Mutations in an antibody Fv designed against ribosome-binding factor A

The target was ribosome-binding factor A from Thermodesulfatator: MKGHRDRRMADFIQEEISQIIREEISDPAFKEMITISRVEVSPDLKHARVYYQVHGGEEAEALVAQGFKRASSYIRRLIAKRLYTKFVPEIDFIPDKRTEEEARLEELFARIRHE

Starting Fv, with heavy (HC) and light (LC) chains each numbered sequentially: VH: EVQLQQSGPELVKPGASVKMSCKASGYDFADHDMHWVKQKPGQGLEWIGYIFVFFDEIKYNEKFKGKATLTSDKSSSTAYMELSSLTSEDSAVYYCARLRRLDYWGQGTLVTVSA VL: DIVMTQSPATLSVTPGDRVSLSCRASQSIRDYLHWYRQKSHESPRLLIKYANTLVSGIPSRFSGSGSGSDFTLSINSVEPEDVGVYYCQNKLSSPLTFGSGTKLEIK

Here is the predicted structure of the unmutated complex.
């Protein structure tokens, strides 16, 4: 039962933040190509880590990171209004680096095979 | 339900200023930007700018800088637009609108500039 | 500024016709394009957001297509209540410019 609550909250947060940044914020940083790749909610439901990917290079990544800093309280406020519970987790926005690591490992394996 | 009620028509002389209002109800006024749009009789729509109270942000179309001044009163949930140094080119209907996830438009305020 | 060019300026049709309205942006706006209809003596109303997403409550005869700089609003069977002026709007960057409009009339 508790594992289902944090998973359900994570899914809700992922969907809502994706819509909020596309449709409800004027900040031009959110015009970059952004994917909310996953959300992790702590078992006590007090903390959420929101992982995002930016598809536009280092300059776009920096703009988006600053955009999230400026918008974090607004995003949390809207999430609070849309949750059925009155308890709203603290939300942290974290760049998702998995794809970079996968690409680096693939290049390493390619070098080994050709040496 | 969300409603935007605009102030009544204005008949003004060239060189004067006019200040019109847009009272919002049915939502938290600070949480959404308020846009202003000009429409001359029989002509198309021109975007003037917006005020977004939550972010303390005002943006203008450069064409309207110096002509239009956007303000708000959060306690009365009212947005204002002042037009200065009026000429016949300012005779138009002026709309306020909430133009994000869902659209809500005021009924428009007719401004007529006549010698 | 991004210039939004609409064509034709006026389109006269018979009820039941299939029509297409064109909107072109002076540079890519990806899918950040909205379509509005303004009936006589009314405020504008949003029909399509993000090029192809039909707004809730808008009849399914309306559809949108395109991306980048070329966009189309289609009405697959025009009804008399569809008379009005149709505007596209750039939503990517300020200023959030509108097109000049296409007036839809019934013959």
């Amino acid at each position: 039962m508790k594992g289902h609550r944090d998973r359900r909250m994570a899914d809700f947060i992922q969907e809502e933040i994706s819509q909020i940044i596309r449709e409800e914020i004027s900040d031009p940083a959110f015009k970059e190509m952004i994917t909310i790749s996953r959300v992790e909610v702590s078992p006590d439901l007090k903390h959420a880590r929101v992982y995002y990917q930016v598809h536009g290079g280092e300059e776009a990544e920096a703009l988006v990171a600053q955009g999230f800093k400026r918008a974090s309280s607004y995003i949390r406020r809207l999430i609070a209004k849309r949750l059925y519970t009155k308890f709203v987790p603290e939300i942290d926005f974290i760049p998702d680096k998995r794809t970079e690591e996968e690409a680096r490992l693939e290049e390493l394996f390619a070098r080994i095979r050709h040496e | 339900e969300v409603q935007l009620q605009q102030s009544g028509p204005e008949l003004v002389k060239p060189g004067a200023s006019v200040k019109m209002s847009c009272k919002a109800s049915g939502y938290d006024f600070a949480d959404h930007d308020m846009h202003w749009v000009k429409q001359k009789p029989g002509q198309g729509l021109e975007w003037i700018g917006y005020i977004f109270v939550f972010f303390d942000e005002i943006k203008y179309n450069e064409k309207f800088k110096g002509k239009a001044t956007l303000t708000s009163d959060k306690s009365s949930s009212t947005a204002y637009m002042e037009l200065s140094s009026l000429t016949s080119e300012d005779s138009a209907v002026y709309y306020c609108a909430r133009l994000r996830r869902l659209d809500y438009w005021g009924q428009g305020t007719l401004v007529t500039v006549s010698a | 500024d991004i210039v939004m060019t609409q064509s034709p300026a006026t389109l006269s049709v018979t009820p039941g016709d299939r029509v297409s309205l064109s909107c072109r942006a002076s540079q890519s706006i990806r899918d950040y394009l909205h379509w509005y209809r303004q009936k006589s003596h009314e405020s504008p109303r949003l029909l399509i957001k993000y090029a192809n997403t039909l707004v809730s409550g808008i009849p399914s005869r309306f559809s949108g297509s395109g991306s980048g700089s070329d966009f189309t609003l289609s009405i697959n069977s025009v009804e008399p209540e569809d008379v009005g002026v149709y505007y596209c709007q750039n939503k990517l960057s300020s200023p959030l410019t509108f097109g000049s409009g296409t007036k839809l009339e019934i013959k």

Every structure and binding outcome described here was predicted by computation rather than measured.

The first mutant, HC F52->Q / F54->Y, was predicted to weaken binding greatly. Both phenylalanines had rested against Y74 on a target helix, and HC F54 also reached target S73 and R77. The mutant could not be placed reliably, but added polarity may have spoiled this aromatic cluster. The starting design remained the parent sequence.

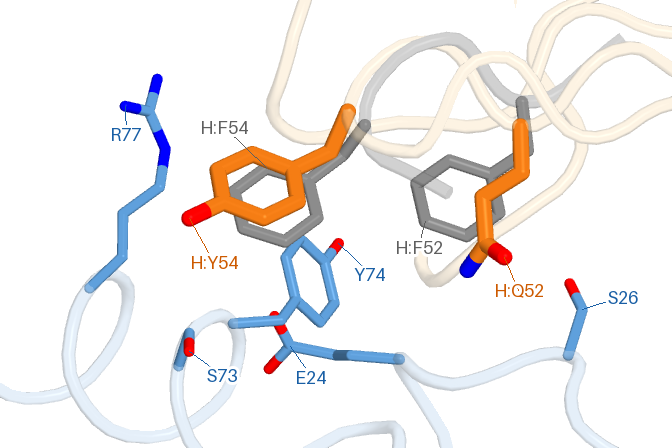
HC F52->Q / F54->Y near target S73, Y74 and R77, with old side chains in gray, new ones in orange and target residues in blue. Each close-up shows one of several predicted models, with close polar atoms joined by dashes; the text goes by what most predictions agree on, which may be fewer bonds.

HC F52->L with LC Y50->Q / L92->Y gave a large predicted loss and was discarded. LC Y50 had lain against target R22 and E23 and hydrogen-bonded to the R22 backbone, while LC L92 touched target K31. No dependable model emerged, so the cost could not be divided among these sites and HC 52.

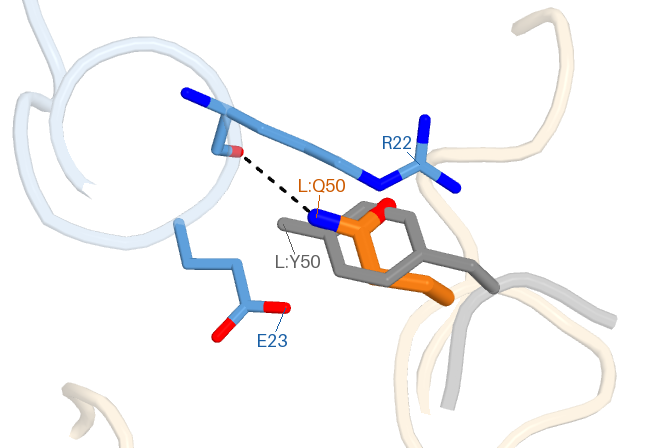
LC Y50->Q beside target R22 and E23.

HC D28->E / Y50->S was predicted to be strongly deleterious and was dropped. HC D28 had formed salt bridges with target R77 and K81, and HC Y50 had met target loop residue S26 through packing and a hydrogen bond. The new arrangement was uncertain. Since glutamate preserved the charge, its extra length or the missing ring may have mattered.

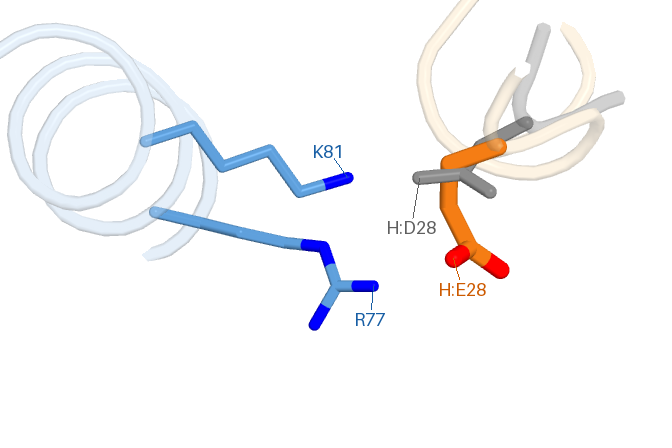
HC D28->E beside target R77 and K81.

HC D28->Y / E57->Y was predicted to destabilize the complex severely, leaving the parent sequence in place. No reliable binding mode was found. Tyrosine could not replace the charge pairing of HC D28 with target R77 and K81, although the mutant also removed HC E57, a hydrogen-bond partner of target S26.

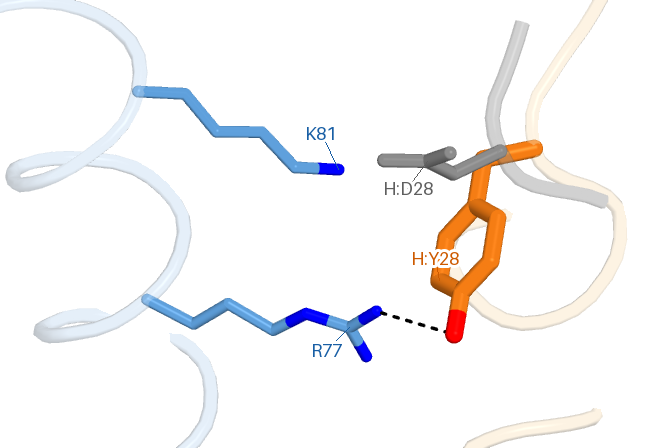
HC D28->Y beside target R77 and K81.

HC F52->I / F55->L / R100->Y was rejected as a large predicted loss. HC F55 had contacted target A71 and Y74, and HC R100 had lain against target E23 and S26, near the like-charged K31. The mutant's position was unresolved, but aliphatic side chains at HC 52 and 55 may have supported target Y74 less well than rings.

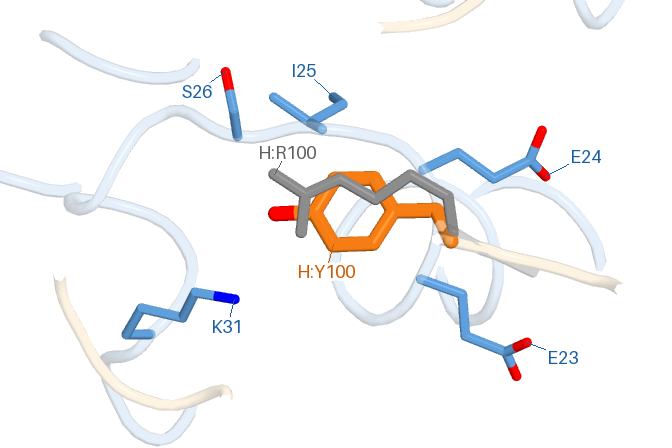
HC R100->Y near target E23, S26 and K31, superimposed on the parent pose.

HC F52->R / F54->S with LC Y50->R was predicted to be very harmful and was not kept. It stripped aromatic partners from target Y74 and R22 and introduced positive charge near already basic surfaces. Either effect was a plausible cause, though no trustworthy model was available to distinguish them.

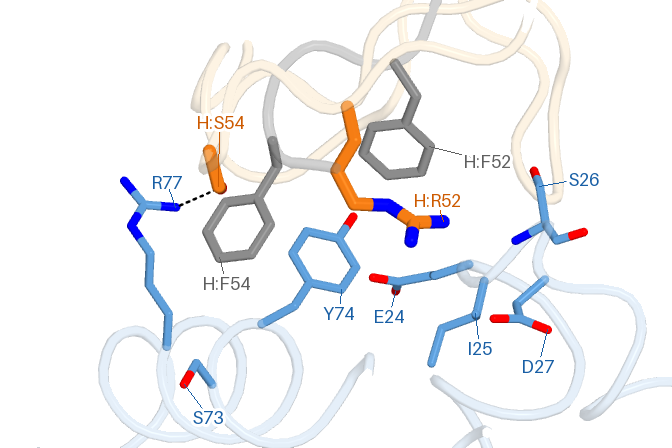
HC F52->R / F54->S near target S26, S73, Y74 and R77.

LC Y50->L / L92->G was predicted to weaken binding, and the parent sequence stood. LC L50 still touched target E23 but, having no hydroxyl and less reach, lost the hydrogen bond and packing with R22. LC G92 only grazed target K31. A new hydrogen bond from LC R30 to the target E32 backbone apparently did not compensate.

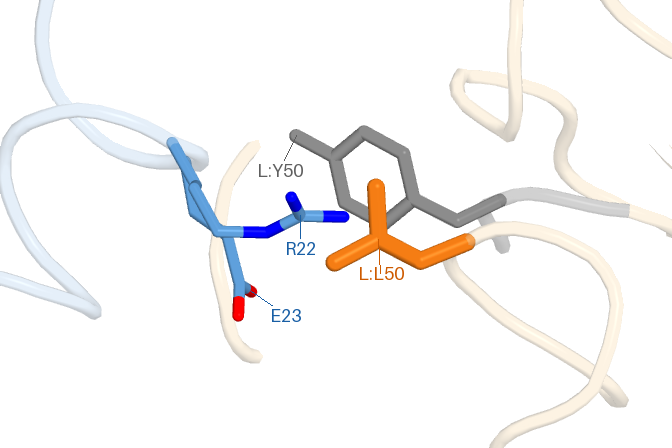
LC Y50->L beside target R22 and E23.

HC F55->M with LC R30->G / Y32->L was set aside after a large predicted loss. LC R30 had hydrogen-bonded to the backbone of target K31, while LC Y32 lay against that lysine. The mutant could not be positioned with confidence, perhaps because it disturbed both this site and the HC F55 contact with target A71 and Y74.

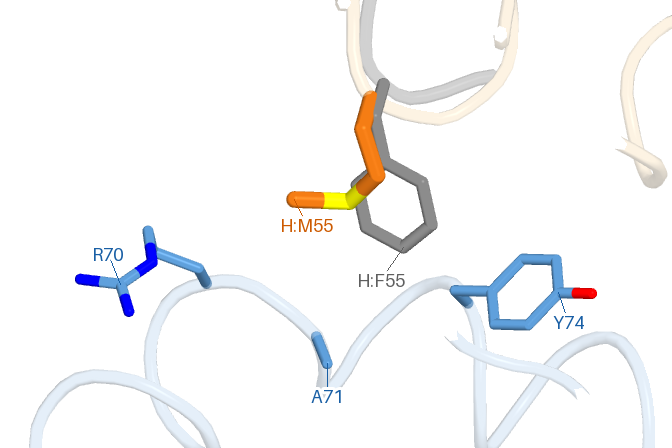
HC F55->M near target R70, A71 and Y74, superimposed on the parent pose.

HC F52->N / F54->M with LC Y32->I was predicted to be highly deleterious and was discarded. Rings that had met target Y74, R77 and K31 gave way to polar, flexible or branched side chains. The loss of flat packing surfaces was a possible explanation, but the resulting complex was too uncertain to confirm it.

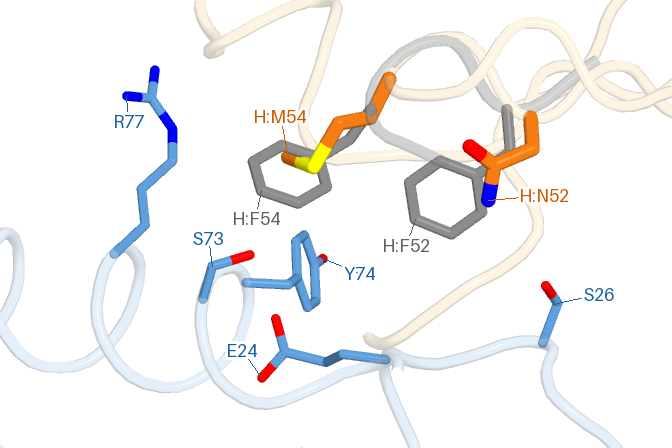
HC F52->N / F54->M near target S73, Y74 and R77, superimposed on the parent pose.

LC R30->H / Y50->S was predicted to be harmful and was not adopted. The shorter LC H30 lost the hydrogen bond to the target K31 backbone and merely brushed E32. LC S50 hydrogen-bonded to target R22 but lacked the ring's packing against R22 and E23. New contacts, from HC F55 and E57 to target R70 and from LC Y32 to target R22, seemed insufficient to offset this.

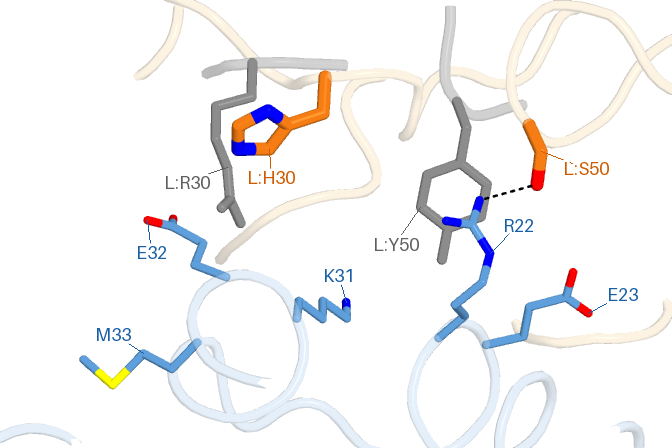
LC R30->H / Y50->S near target R22, E23, K31 and E32.

HC D31->W / F52->S with LC R30->E was predicted to weaken binding drastically and was dropped. HC D31 had formed salt bridges with target R77 and K81 and a backbone hydrogen bond to target Y74. No credible pose was obtained. Losing that charge, the HC F52 ring or the hydrogen-bond donor at LC 30 could each have contributed.

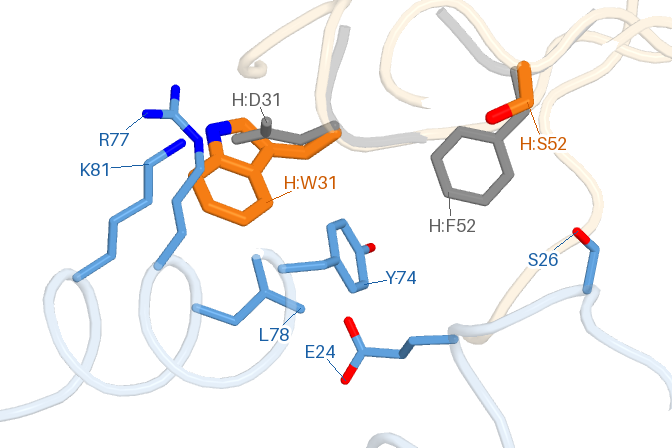
HC D31->W / F52->S near target Y74, R77 and K81, superimposed on the parent pose.

HC R100->G / L102->I, in CDR-H3, gave a predicted gain and became the parent sequence. Glycine kept only slight contact with target E23, but it removed a bulky positive side chain from the vicinity of target K31. HC 102 made no persistent target contact before or after. Meanwhile, HC F52 gained contact with target S26, and HC F55 reached target I25 and formed a backbone hydrogen bond to R70. Relief of repulsion or crowding may have let the heavy chain settle better, although neither mutation was tested alone.

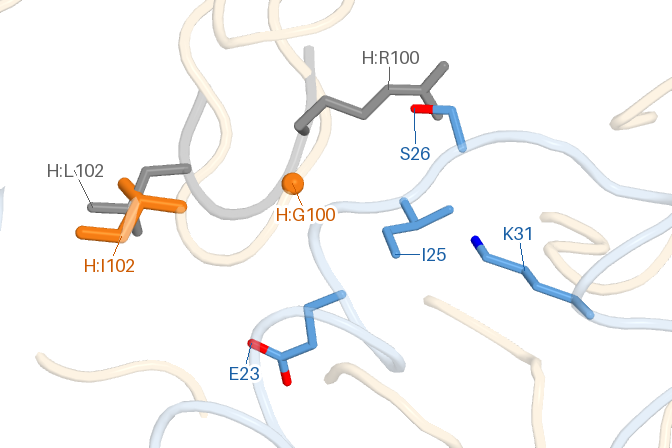
HC R100->G / L102->I near target E23, I25, S26 and K31.

HC D28->R with LC R30->L was predicted to destabilize the complex greatly and was rejected. Its binding mode was undetermined. Arginine at HC 28 would be expected to repel target R77 and K81, while a leucine side chain could not supply the hydrogen bonds that LC R30 made to target H55 and the K31 backbone.

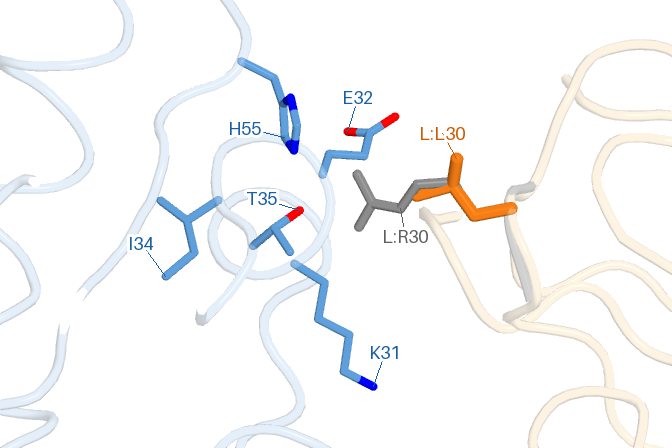
LC R30->L near target K31 and H55, superimposed on the parent pose.

HC F54->Y / E57->D was predicted to be deleterious, so the parent sequence was retained. HC Y54 stayed against target Y74 and R77 and exchanged packing with S73 for a hydrogen bond. HC D57 gained a salt bridge to target R70 but, like E57, sat near the acidic target D27. The cost may have arisen elsewhere: HC F55 left target I25, and HC R101 traded its salt bridge and packing with target E24 for a backbone hydrogen bond.

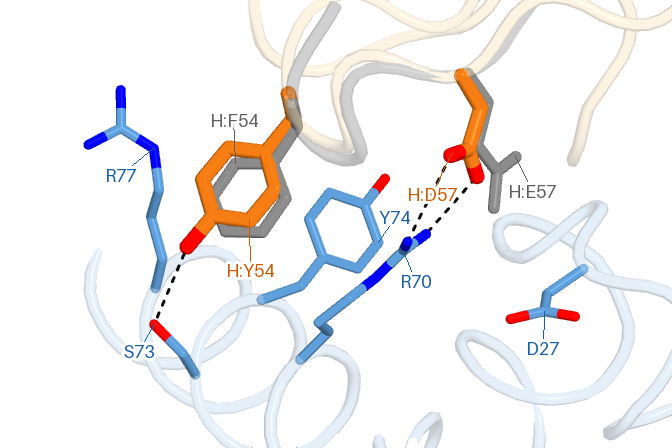
HC F54->Y / E57->D near target D27, R70, S73, Y74 and R77.

HC F55->Q / G100->N with LC R30->K produced a large predicted loss and was not pursued. No reliable model resulted. Glutamine may have been too polar for the site among target I25, R70 and Y74, but the mutant also restored a side chain near target E23 and shortened the hydrogen-bond donor at LC 30.

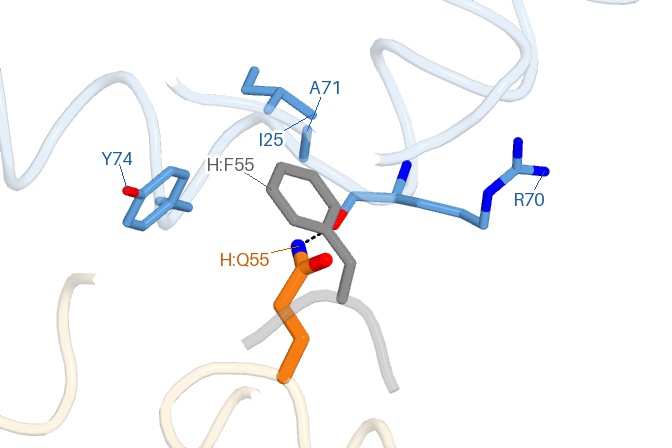
HC F55->Q near target I25, R70, A71 and Y74.

HC Y50->F / G100->R was predicted to be very harmful and was discarded. The mutant, whose placement was uncertain, lacked the hydroxyl beside target S26 and had regained the arginine that once lay near target K31. Renewed repulsion was plausible but probably not the whole explanation, since the starting design had accommodated that arginine.

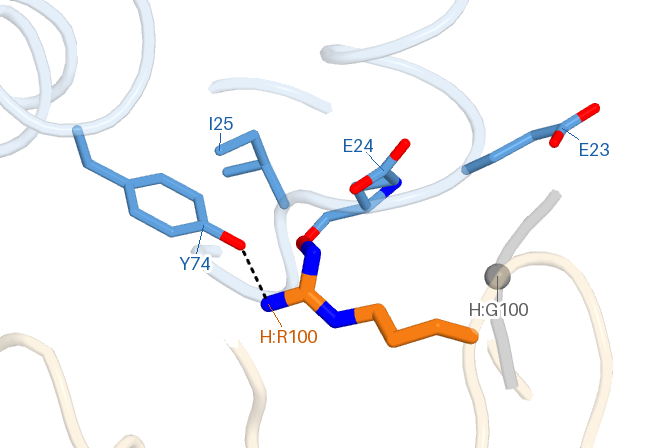
HC G100->R near target E23, E24, I25 and Y74.

HC D33->A with LC T53->K / S94->D was predicted to be beneficial and was carried forward. HC A33 gave up a hydrogen bond to target S26 and only skimmed that residue. LC 53 had no lasting target contact in either form, and LC D94 lost serine's faint contact with target P28. HC F52 also lost target S26, and HC F55 lost target R70. These contacts did not explain the gain, and no single mutation could be credited.

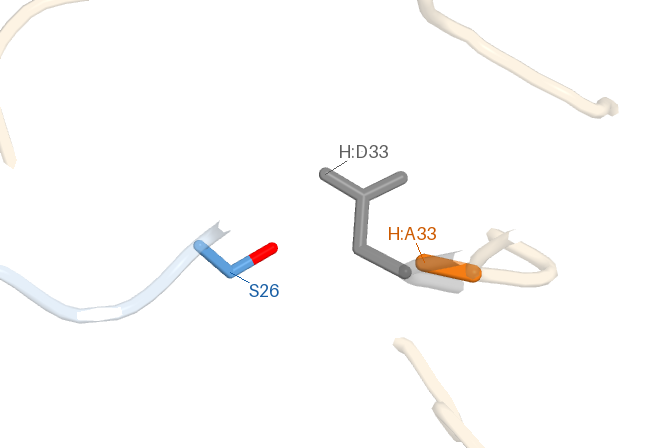
HC D33->A beside target S26.

This mutant was the best design overall. It combined HC D33->A / R100->G / L102->I with LC T53->K / S94->D, for a large predicted gain over the start and a confidently modelled interface.

Final sequence: VH: EVQLQQSGPELVKPGASVKMSCKASGYDFADHAMHWVKQKPGQGLEWIGYIFVFFDEIKYNEKFKGKATLTSDKSSSTAYMELSSLTSEDSAVYYCARLGRIDYWGQGTLVTVSA VL: DIVMTQSPATLSVTPGDRVSLSCRASQSIRDYLHWYRQKSHESPRLLIKYANKLVSGIPSRFSGSGSGSDFTLSINSVEPEDVGVYYCQNKLSDPLTFGSGTKLEIK

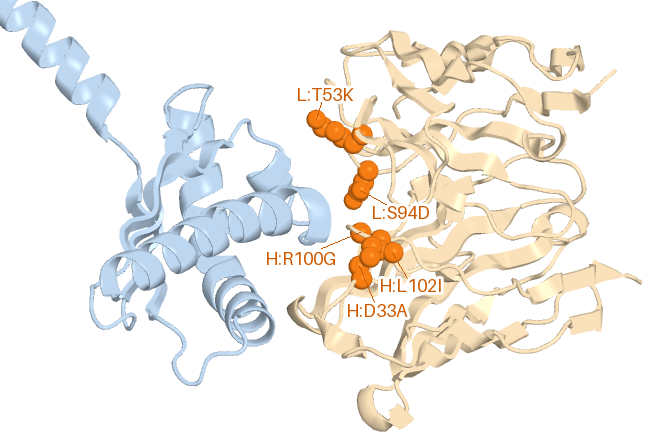
The final complex, with the target in pale blue, the Fv in pale orange and side chains differing from the start as orange spheres.

Overall, the predictions favored aromatic residues at HC 52, 54 and 55 around target Y74, with aspartates at HC 28 and 31 facing the neighboring R77 and K81. HC Y50 covered target S26. The acidic target residues were met by basic side chains: HC R101 paired with E16 and E24, and LC K49 with E23, though neither position was varied. Target R22 was held by LC D31 and by the ring and hydroxyl of LC Y50. Around target K31, the favored design placed LC Y32 and L92 for packing, with hydrogen bonds from LC R30 and the LC K91 backbone.

The predictions also favored glycine at HC 100, alongside HC I102, over arginine near target K31. They argued against removing the aromatic rings, neutralizing or reversing the charges facing target R77 and K81, and shortening LC R30 or Y50, and new polar contacts did not guarantee a gain. Because every mutant carried several mutations, these preferences remained inferences from combinations.